Q: The target is the UPF0735 ACT domain-containing protein JOC47_000836, from Halobacteroidaceae.

Target sequence: MEEKFYIVSEEILSEAMKKTVEAKELLNNGVENQVKEAVERVGLSRSTYYKYKDYIFLFSDEQREELVTLSLLAIDKSGVLSQVLGEIAQDKGNILTINQDLPLEDVAHVTLTIEINDLVITLEQLIDNLASIEGIRNVEIIMQSFKK

Starting minibinder: DAERERLIRDAREVSRVILAAEGLPPDTPLDVTVEDGVLTIRVPDFDVLMALFLEGRTLRAAVLDRRRYPRLRAVVLRTADGEREAQWFYDPDR

In silico complex, binder last:
């Protein structure tokens, strides 16, 4: 069981908390090799550094892994699913899982889980593009979450 | 069990045919298992997974045969690192 963490703006953090992050970055980047030197450089005590170092982390939007699960109906015809996967790849979606029910009367239910961190269009634009593929219907978001 | 062993053999053989047609190495590692009505084919990377998935009609014709393998209800392709997966799910009640 992991502790709860919150994402907050640095503007509400104390100077000690911000300096703790700065010292951690100096050590992680190799600018300093010792805690003593890193904390002196940012104007922080060792005791304050150790108080916060395991509780405060730098976080950016590029480090969050955003997942979306899409549901769609696809005609069971050669090339239709390939066009769906090709469109996602062109838009820089990263496909993790594909679930396809076997076709009933030439239509298959497909569920895709995609990392969208690097998507070069909006999720709504991706859904519109997928819905425009001949043989595709009912494109829906059924789950959206983040990975830590 | 003779049915399970036959299913594993058939799955490996059709997968080799598909990979050869796609120009992939004949010694591409394939780990084929059957458990609880699920056939799992573990492949080395996503390119191999997609080669098999896009030829899914051929793969399924070999293994999703209710006369020969009446209890098989899913075929799963999975990369060795466990990060990517594709599957076909069969509802025997339809």
């Amino acid at each position: 069981m992991e502790e709860k963490f919150y994402i907050v703006s640095e503007e509400i953090l104390s100077e000690a908390m911000k300096k703790t992050v700065e010292a951690k970055e100096l050590l992680n980047n190799g600018v300093e090799n010792q805690v003593k030197e890193a904390v002196e450089r940012v104007g922080l005590s060792r005791s304050t550094y150790y108080k916060y170092k395991d509780y405060i982390f730098l976080f950016s939007d590029e480090q969050r892994e955003e997942l979306v699960t899409l549901s769609l109906l696809a005609i069971d015809k050669s090339g239709v699913l390939s066009q769906v996967l090709g469109e996602i790849a062109q838009d820089k979606g990263n496909i993790l899982t594909i679930n396809q029910d076997l076709p009933l009367e030439d239509v298959a239910h497909v569920t895709l889980t995609i990392e969208i961190n690097d998507l070069v269009i909006t999720l709504e634009q991706l859904i519109d593009n997928l819905a425009s593929i001949e043989g595709i219907r009912n494109v829906e978001i059924i789950m959206q979450s983040f990975k830590k | 069990d003779a049915e399970r062993e036959r299913l594993i053999r058939d799955a490996r053989e059709v997968s080799r045919v598909i990979l050869a047609a796609e120009g992939l190495p004949p010694d591409t590692p394939l780990d084929v298992t059957v458990e609880d009505g699920v056939l799992t084919i573990r492949v080395p990377d996503f390119d191999v997974l997609m080669a098999l998935f896009l030829e899914g009609r051929t793969l399924r014709a070999a293994v999703l045969d209710r006369r020969r393998y009446p209890r098989l209800r899913a075929v799963v392709l999975r990369t060795a690192d466990g990060e990517r997966e594709a599957q076909w799910f069969y509802d025997p009640d339809r």

A: The structures and binding effects described here, however plausible, are computed rather than measured.

Q: The first variant changes binder alanine 62 to leucine and tyrosine 90 to tryptophan. Ala62 has no stable target contact, while Tyr90 rests against target Leu102. Should these go into affinity maturation?

A: Yes; they are predicted to boost binding, so this becomes the parent for further changes. Leu62 makes no lasting contact and Trp90 only grazes Leu102, but binder Phe89 and Arg94 now engage target Asp101. Neither change can be credited alone.

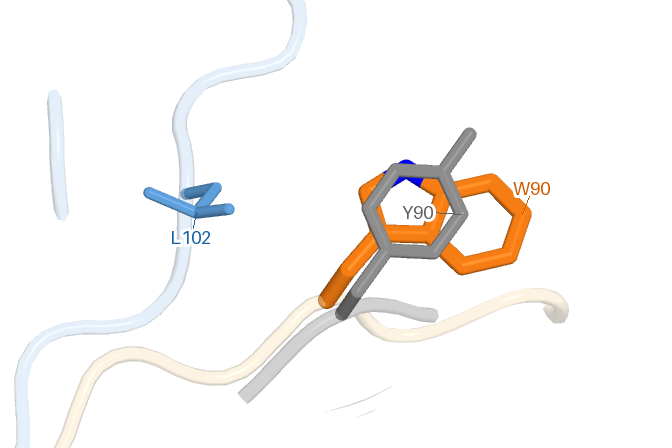
Tyrosine 90 to tryptophan beside target Leu102, with the old side chain gray, the new orange and the target blue. These views use one predicted model apiece and draw its polar contacts as dashes; the text counts only contacts that most of the models share.

Q: Binder Leu54, in helix 2, touches target Ser82 and Leu85. Can you tell me whether leucine 54 to methionine improves affinity?

A: No, predicted affinity is steady, and the parent stays. Methionine keeps both contacts and adds target Leu81, so either hydrophobic side chain seems to suit.

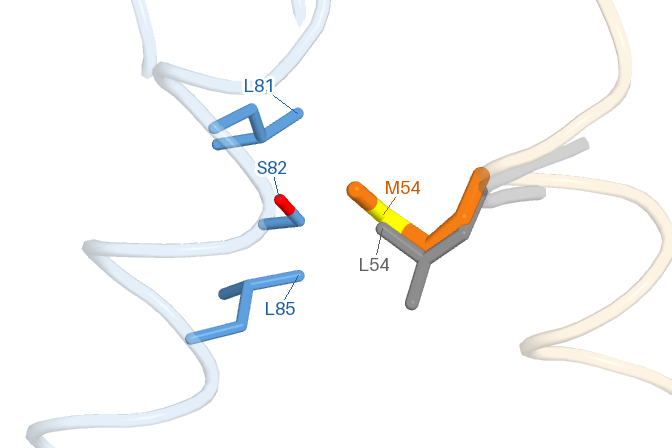
Leucine 54 to methionine, with target Leu81, Ser82 and Leu85.

Q: Binder Arg57 brushes target Ser78. Binder Arg84 hydrogen-bonds to target Asn94 and the Ile95 backbone, and lies against Leu96. Is arginine 57 to asparagine with arginine 84 to valine likely to gain or lose affinity?

A: It is expected to lose a great deal. Asn57 has no stable contact, and Val84 only skims Ile95 and Leu96. Valine's inability to form side-chain hydrogen bonds may contribute.

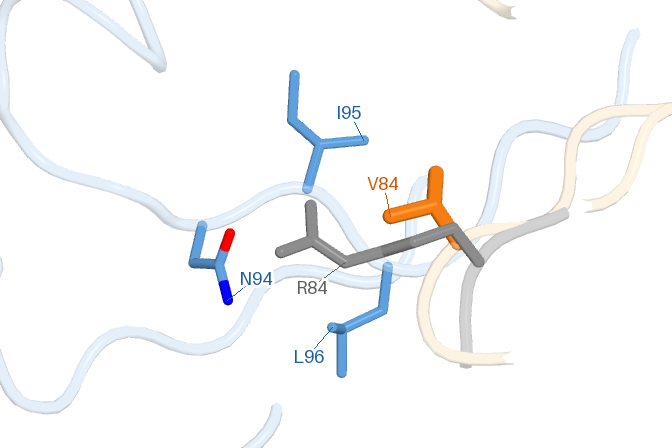
Arginine 84 to valine, with target Asn94, Ile95 and Leu96.

Q: Next come methionine 50 to leucine, leucine 54 to aspartate, glutamate 85 to glutamine and phenylalanine 89 to tyrosine. Met50 touches target Leu85 and Ile98, Leu54 touches the target helix, and Glu85 and Phe89 pair with the target strand through their backbones. Does this set improve binding?

A: No, it makes modelled binding worse. Gln85 stays paired, but Tyr89 does not, Leu50 makes only light contact, and Asp54 loses target Leu85. A charge beside that hydrophobic residue is one possible cause.

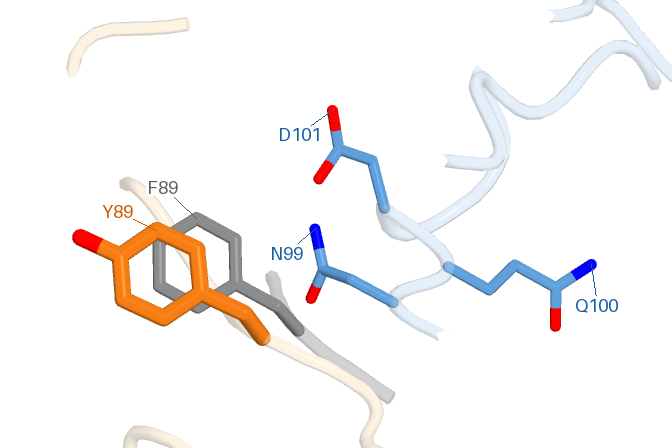
Phenylalanine 89 to tyrosine, with target Asn99, Gln100 and Asp101.

Q: Binder loop residue Glu83 forms a salt bridge with target Lys147. Does glutamate 83 to alanine make a weaker or stronger partner?

A: Neither, by prediction, so the parent stands. Alanine loses the bridge and grazes target Leu96, suggesting the charge pair is dispensable.

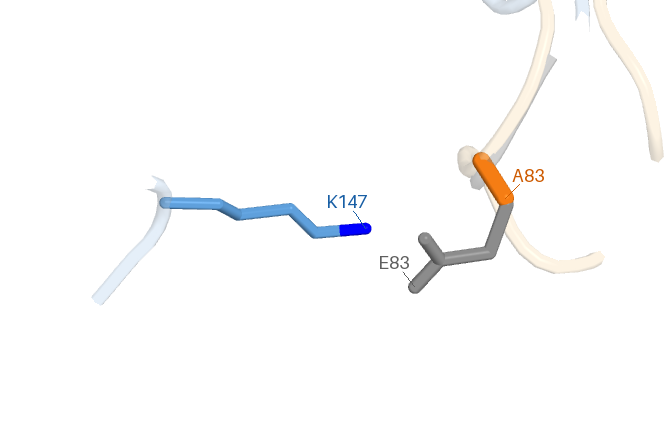
Glutamate 83 to alanine, with target Lys147.

Q: Trp88, in binder strand 4, hydrogen-bonds to target Gln100 and lies against it and Leu102. Should tryptophan 88 to valine go forward?

A: No; it is predicted to undermine binding. Valine scarcely reaches Gln100, and binder contacts with target Asp101 also go. It probably lacks the ring's reach and hydrogen-bond donor.

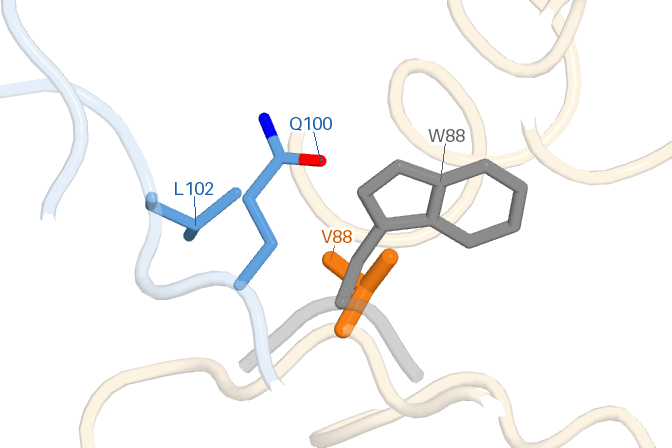
Tryptophan 88 to valine, with target Gln100 and Leu102.

Q: Phe53, in binder helix 2, sits against target Leu81 and Ile98. Would phenylalanine 53 to leucine improve affinity?

A: No, computed affinity drops. Leucine keeps both partners, but other contacts disappear, including binder Met50 with target Ile98. The phenyl ring may support the surrounding packing better.

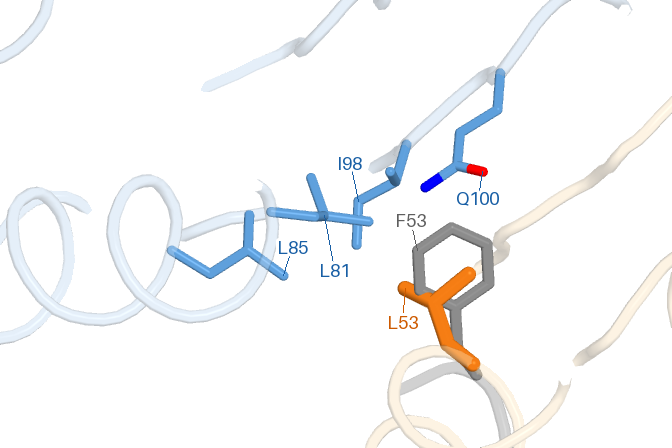
Phenylalanine 53 to leucine, with target Leu81, Leu85, Ile98 and Gln100.

Q: Val63, in binder helix 3, touches target Leu102. Is valine 63 to alanine likely to gain or lose affinity?

A: Likely neither; predicted affinity holds, and the parent is retained. Alanine hardly reaches Leu102, so this contact seems to contribute little.

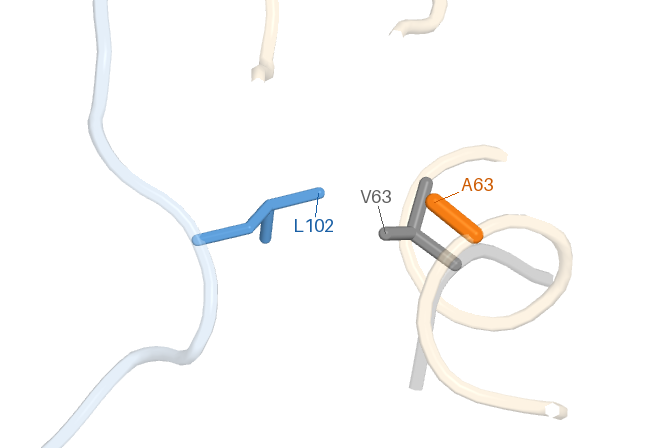
Valine 63 to alanine, with target Leu102.

Q: Consider phenylalanine 53 to tryptophan, valine 63 to tryptophan, tryptophan 88 to methionine and arginine 94 to methionine. On the target, the first touches Leu81 and Ile98, the second Leu102, the third Gln100 and Leu102, and the fourth Asp101, Leu102 and Leu104. Does binding improve?

A: No, it is predicted to worsen. Trp53 trades its hydrophobic partners for target Gln100, Met88 packs without a hydrogen bond, and Trp63 and Met94 make no lasting contact. Lost packing at 53 could matter, but no change is isolated.

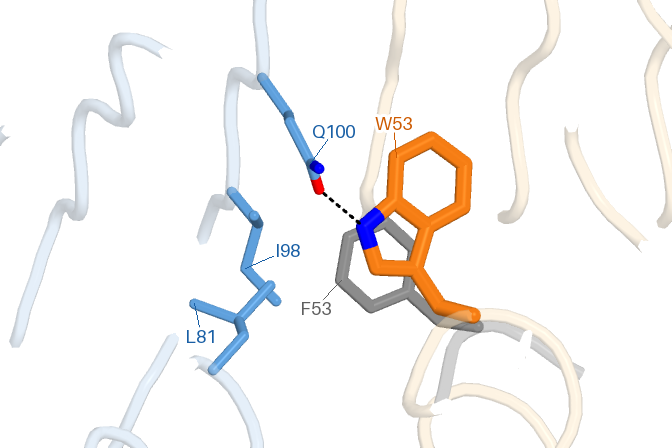
Phenylalanine 53 to tryptophan, with target Leu81, Ile98 and Gln100.

Q: Another variant combines methionine 50 to leucine, arginine 57 to asparagine, arginine 84 to valine and phenylalanine 89 to methionine. Met50 meets target Leu85 and Ile98, Arg57 brushes target Ser78, and the others hydrogen-bond along the target strand. Weaker or stronger?

A: Weaker, the prediction suggests. All four positions are left with faint contacts at most. Both variants removing these two arginines fare poorly, perhaps because the bonds from Arg84 are lost.

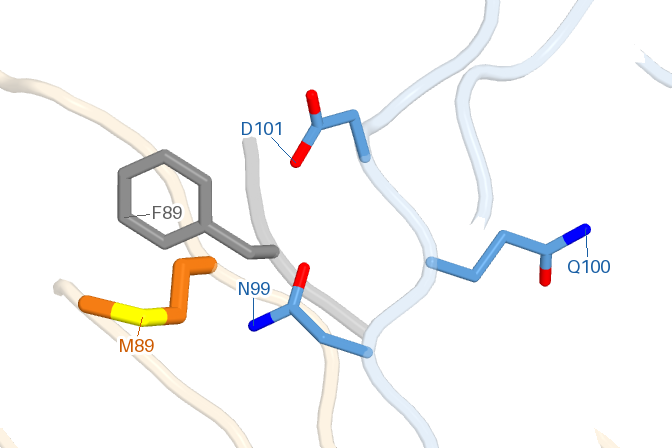
Phenylalanine 89 to methionine, with target Asn99, Gln100 and Asp101.

Q: Should phenylalanine 53 to proline, replacing the ring against target Leu81 and Ile98, go into maturation?

A: No; it is predicted to undermine binding severely, and no reliable bound arrangement emerges. Proline removes the ring and probably disrupts helix 2.

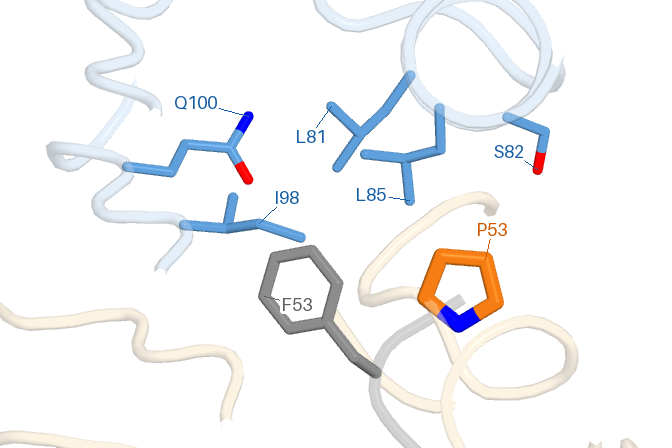
Phenylalanine 53 to proline, with target Leu81, Ser82, Leu85, Ile98 and Gln100.

Q: Binder Met50 and Ala86 both touch target Ile98, and Met50 also meets target Leu85. Do methionine 50 to alanine and alanine 86 to leucine improve affinity?

A: No, computed affinity drops sharply, and the binder cannot be placed with confidence. Ala50 might leave a cavity, Leu86 might crowd the interface, or both.

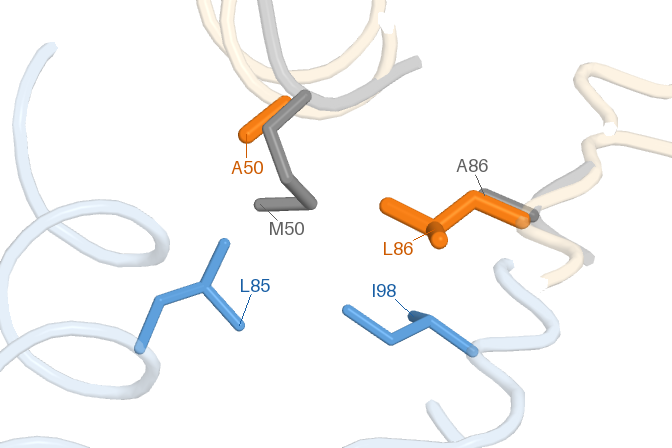
Alanine 86 to leucine and methionine 50 to alanine, with target Leu85 and Ile98.

Q: Binder Arg94 forms a salt bridge with target Asp101, bonds to the Leu102 backbone and touches Leu104. Is arginine 94 to methionine alone likely to gain or lose affinity?

A: It is expected to gain, and becomes the parent. Methionine keeps only the Leu104 contact. An uncharged side chain may suit that leucine, though the contacts do not fully explain the gain. The earlier group containing this change hid its benefit.

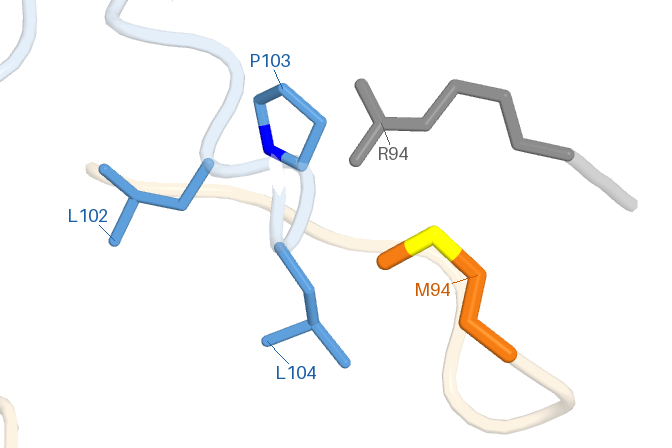
Arginine 94 to methionine, with the old binder laid onto the new pose beside target Leu102, Pro103 and Leu104.

Q: Binder Glu85 pairs with the backbone of target Leu96 and Ile98, and binder Ala86 touches Ile98. Do glutamate 85 to valine and alanine 86 to valine improve binding?

A: No, modelled binding is much worse. The valines keep those contacts, but binder Met50 loses target Ile98, and binder Arg60 and Trp88 lose target Leu102. Both variants enlarging Ala86 fare badly, hinting at limited room, though neither isolates it.

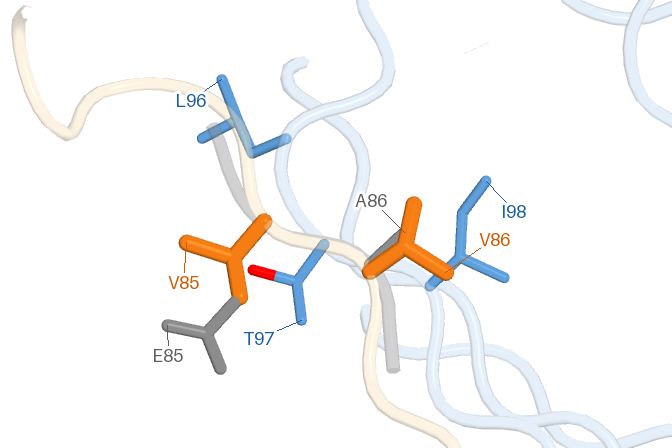
Glutamate 85 to valine and alanine 86 to valine, with target Leu96, Thr97 and Ile98.

Q: In this parent, Glu83 just grazes target Leu96. Does glutamate 83 to leucine make a weaker or stronger partner?

A: Apparently neither, as modelled, so the parent stays. Leucine also only grazes Leu96, consistent with a peripheral position.

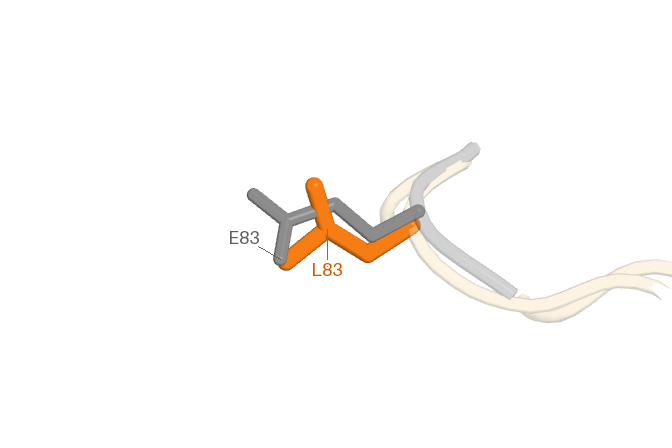
Glutamate 83 to leucine, with no target residue close enough to draw.

Q: Thr58, in binder helix 3, has no stable target contact. Should threonine 58 to serine go forward?

A: Yes; it is predicted to boost binding and joins the parent. Ser58 also stays off the target. Binder Arg60, Val63 and Trp90 gain contacts with target Gln100, Leu102 and Pro103 respectively, while binder Phe89 loses packing. The effect is presumably indirect.

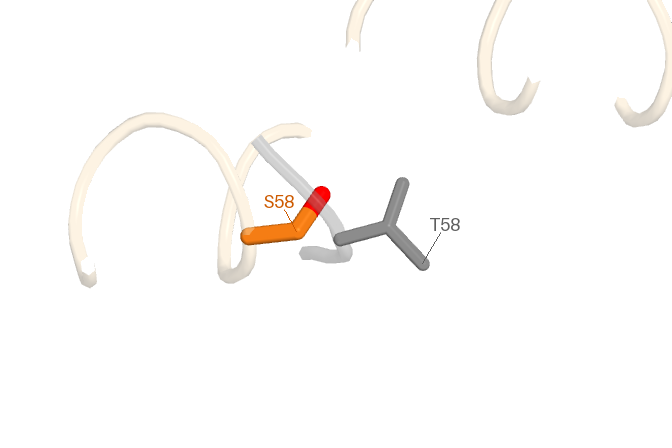
Threonine 58 to serine, with no target residue near enough to show.

Q: Now take leucine 54 to proline, arginine 84 to threonine, glutamate 85 to serine and glutamine 87 to alanine. Leu54 touches target Leu81, Ser82 and Leu85, and the others hydrogen-bond along the target strand from Asn94 to Gln100. Does affinity improve?

A: No, predicted affinity falls steeply, with no trustworthy complex. Proline may distort the helix while the shorter side chains give up strand contacts, but these effects cannot be separated.

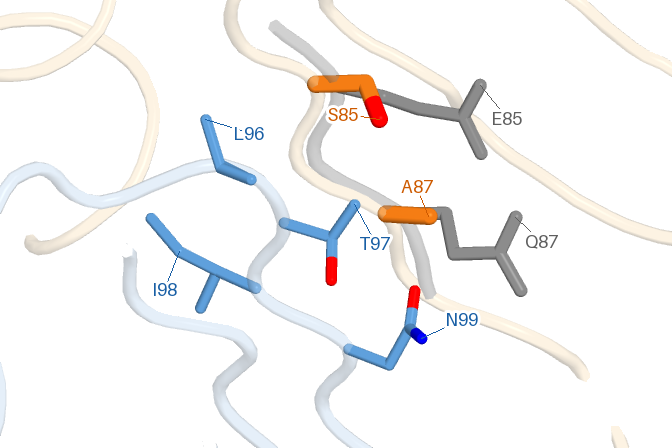
Glutamine 87 to alanine and glutamate 85 to serine, with target Leu96, Thr97, Ile98 and Asn99.

Q: Assess aspartate 1 to serine, valine 14 to leucine, methionine 50 to leucine and phenylalanine 89 to tyrosine. The first two lack stable target contacts, Met50 touches target Leu85 and Ile98, and Phe89 pairs with target Gln100 and Leu102. Gain or loss?

A: A predicted gain in affinity, and all four are kept. Ser1 and Leu14 stay off the target, Leu50 touches lightly, and Tyr89 retains the backbone pairing. These contacts do not explain the gain. Leu50 and Tyr89 also appeared in a poorer variant, so context seems to matter.

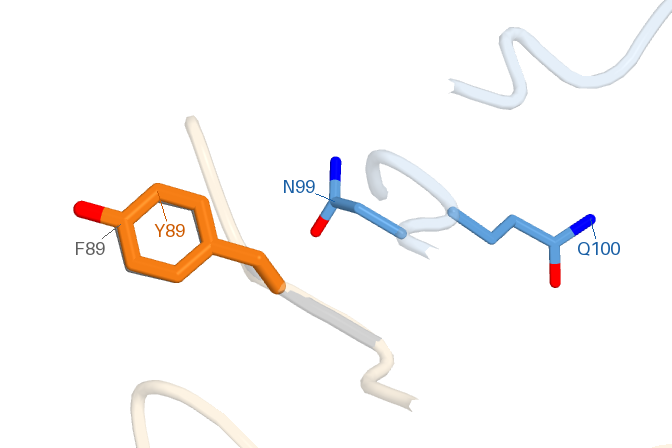
Phenylalanine 89 to tyrosine, with target Asn99 and Gln100.

Q: Which design is best overall?

A: That one, with a confidently modelled interface and far better predicted binding than the start. It carries Ser1, Leu14, Leu50, Ser58, Leu62, Tyr89, Trp90 and Met94.

Final sequence: SAERERLIRDARELSRVILAAEGLPPDTPLDVTVEDGVLTIRVPDFDVLLALFLEGRSLRALVLDRRRYPRLRAVVLRTADGEREAQWYWDPDM

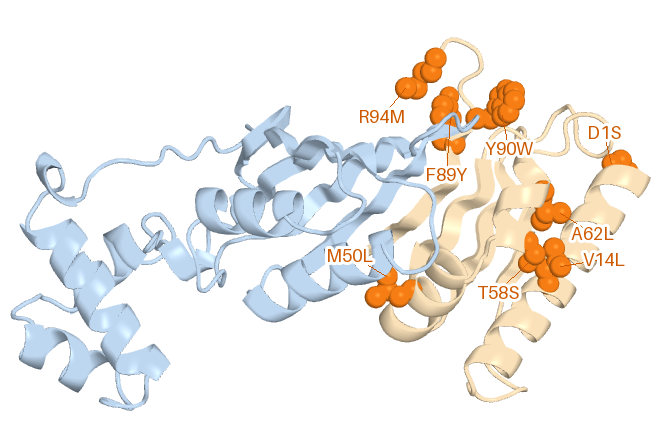
The final complex, with the target pale blue, the binder pale orange and side chains that differ from the start as orange spheres.

Q: What does this target want from a binder?

A: The predictions favor a strand whose backbone, at binder positions 85, 87 and 89, pairs with target Leu96 through Leu102. Along it they favor Arg84 bonding to target Asn94 and Ile95, Gln87 bonding to target Asn99, probably a small residue at 86, and Trp88 against target Gln100 and Leu102.

Beside the strand, they favor Phe53 against target Leu81 and Ile98, and leucine or methionine at 54 against the target helix. Methionine is preferred to arginine at binder position 94, and serine to threonine at 58, while 83 is tolerant and 63 accepts alanine.

They disfavor replacing Phe53 or shrinking Trp88, and putting proline in helix 2. Less certainly, because the evidence comes from combined changes, they disfavor aspartate at 54, bulk at 86 and the loss of Arg84.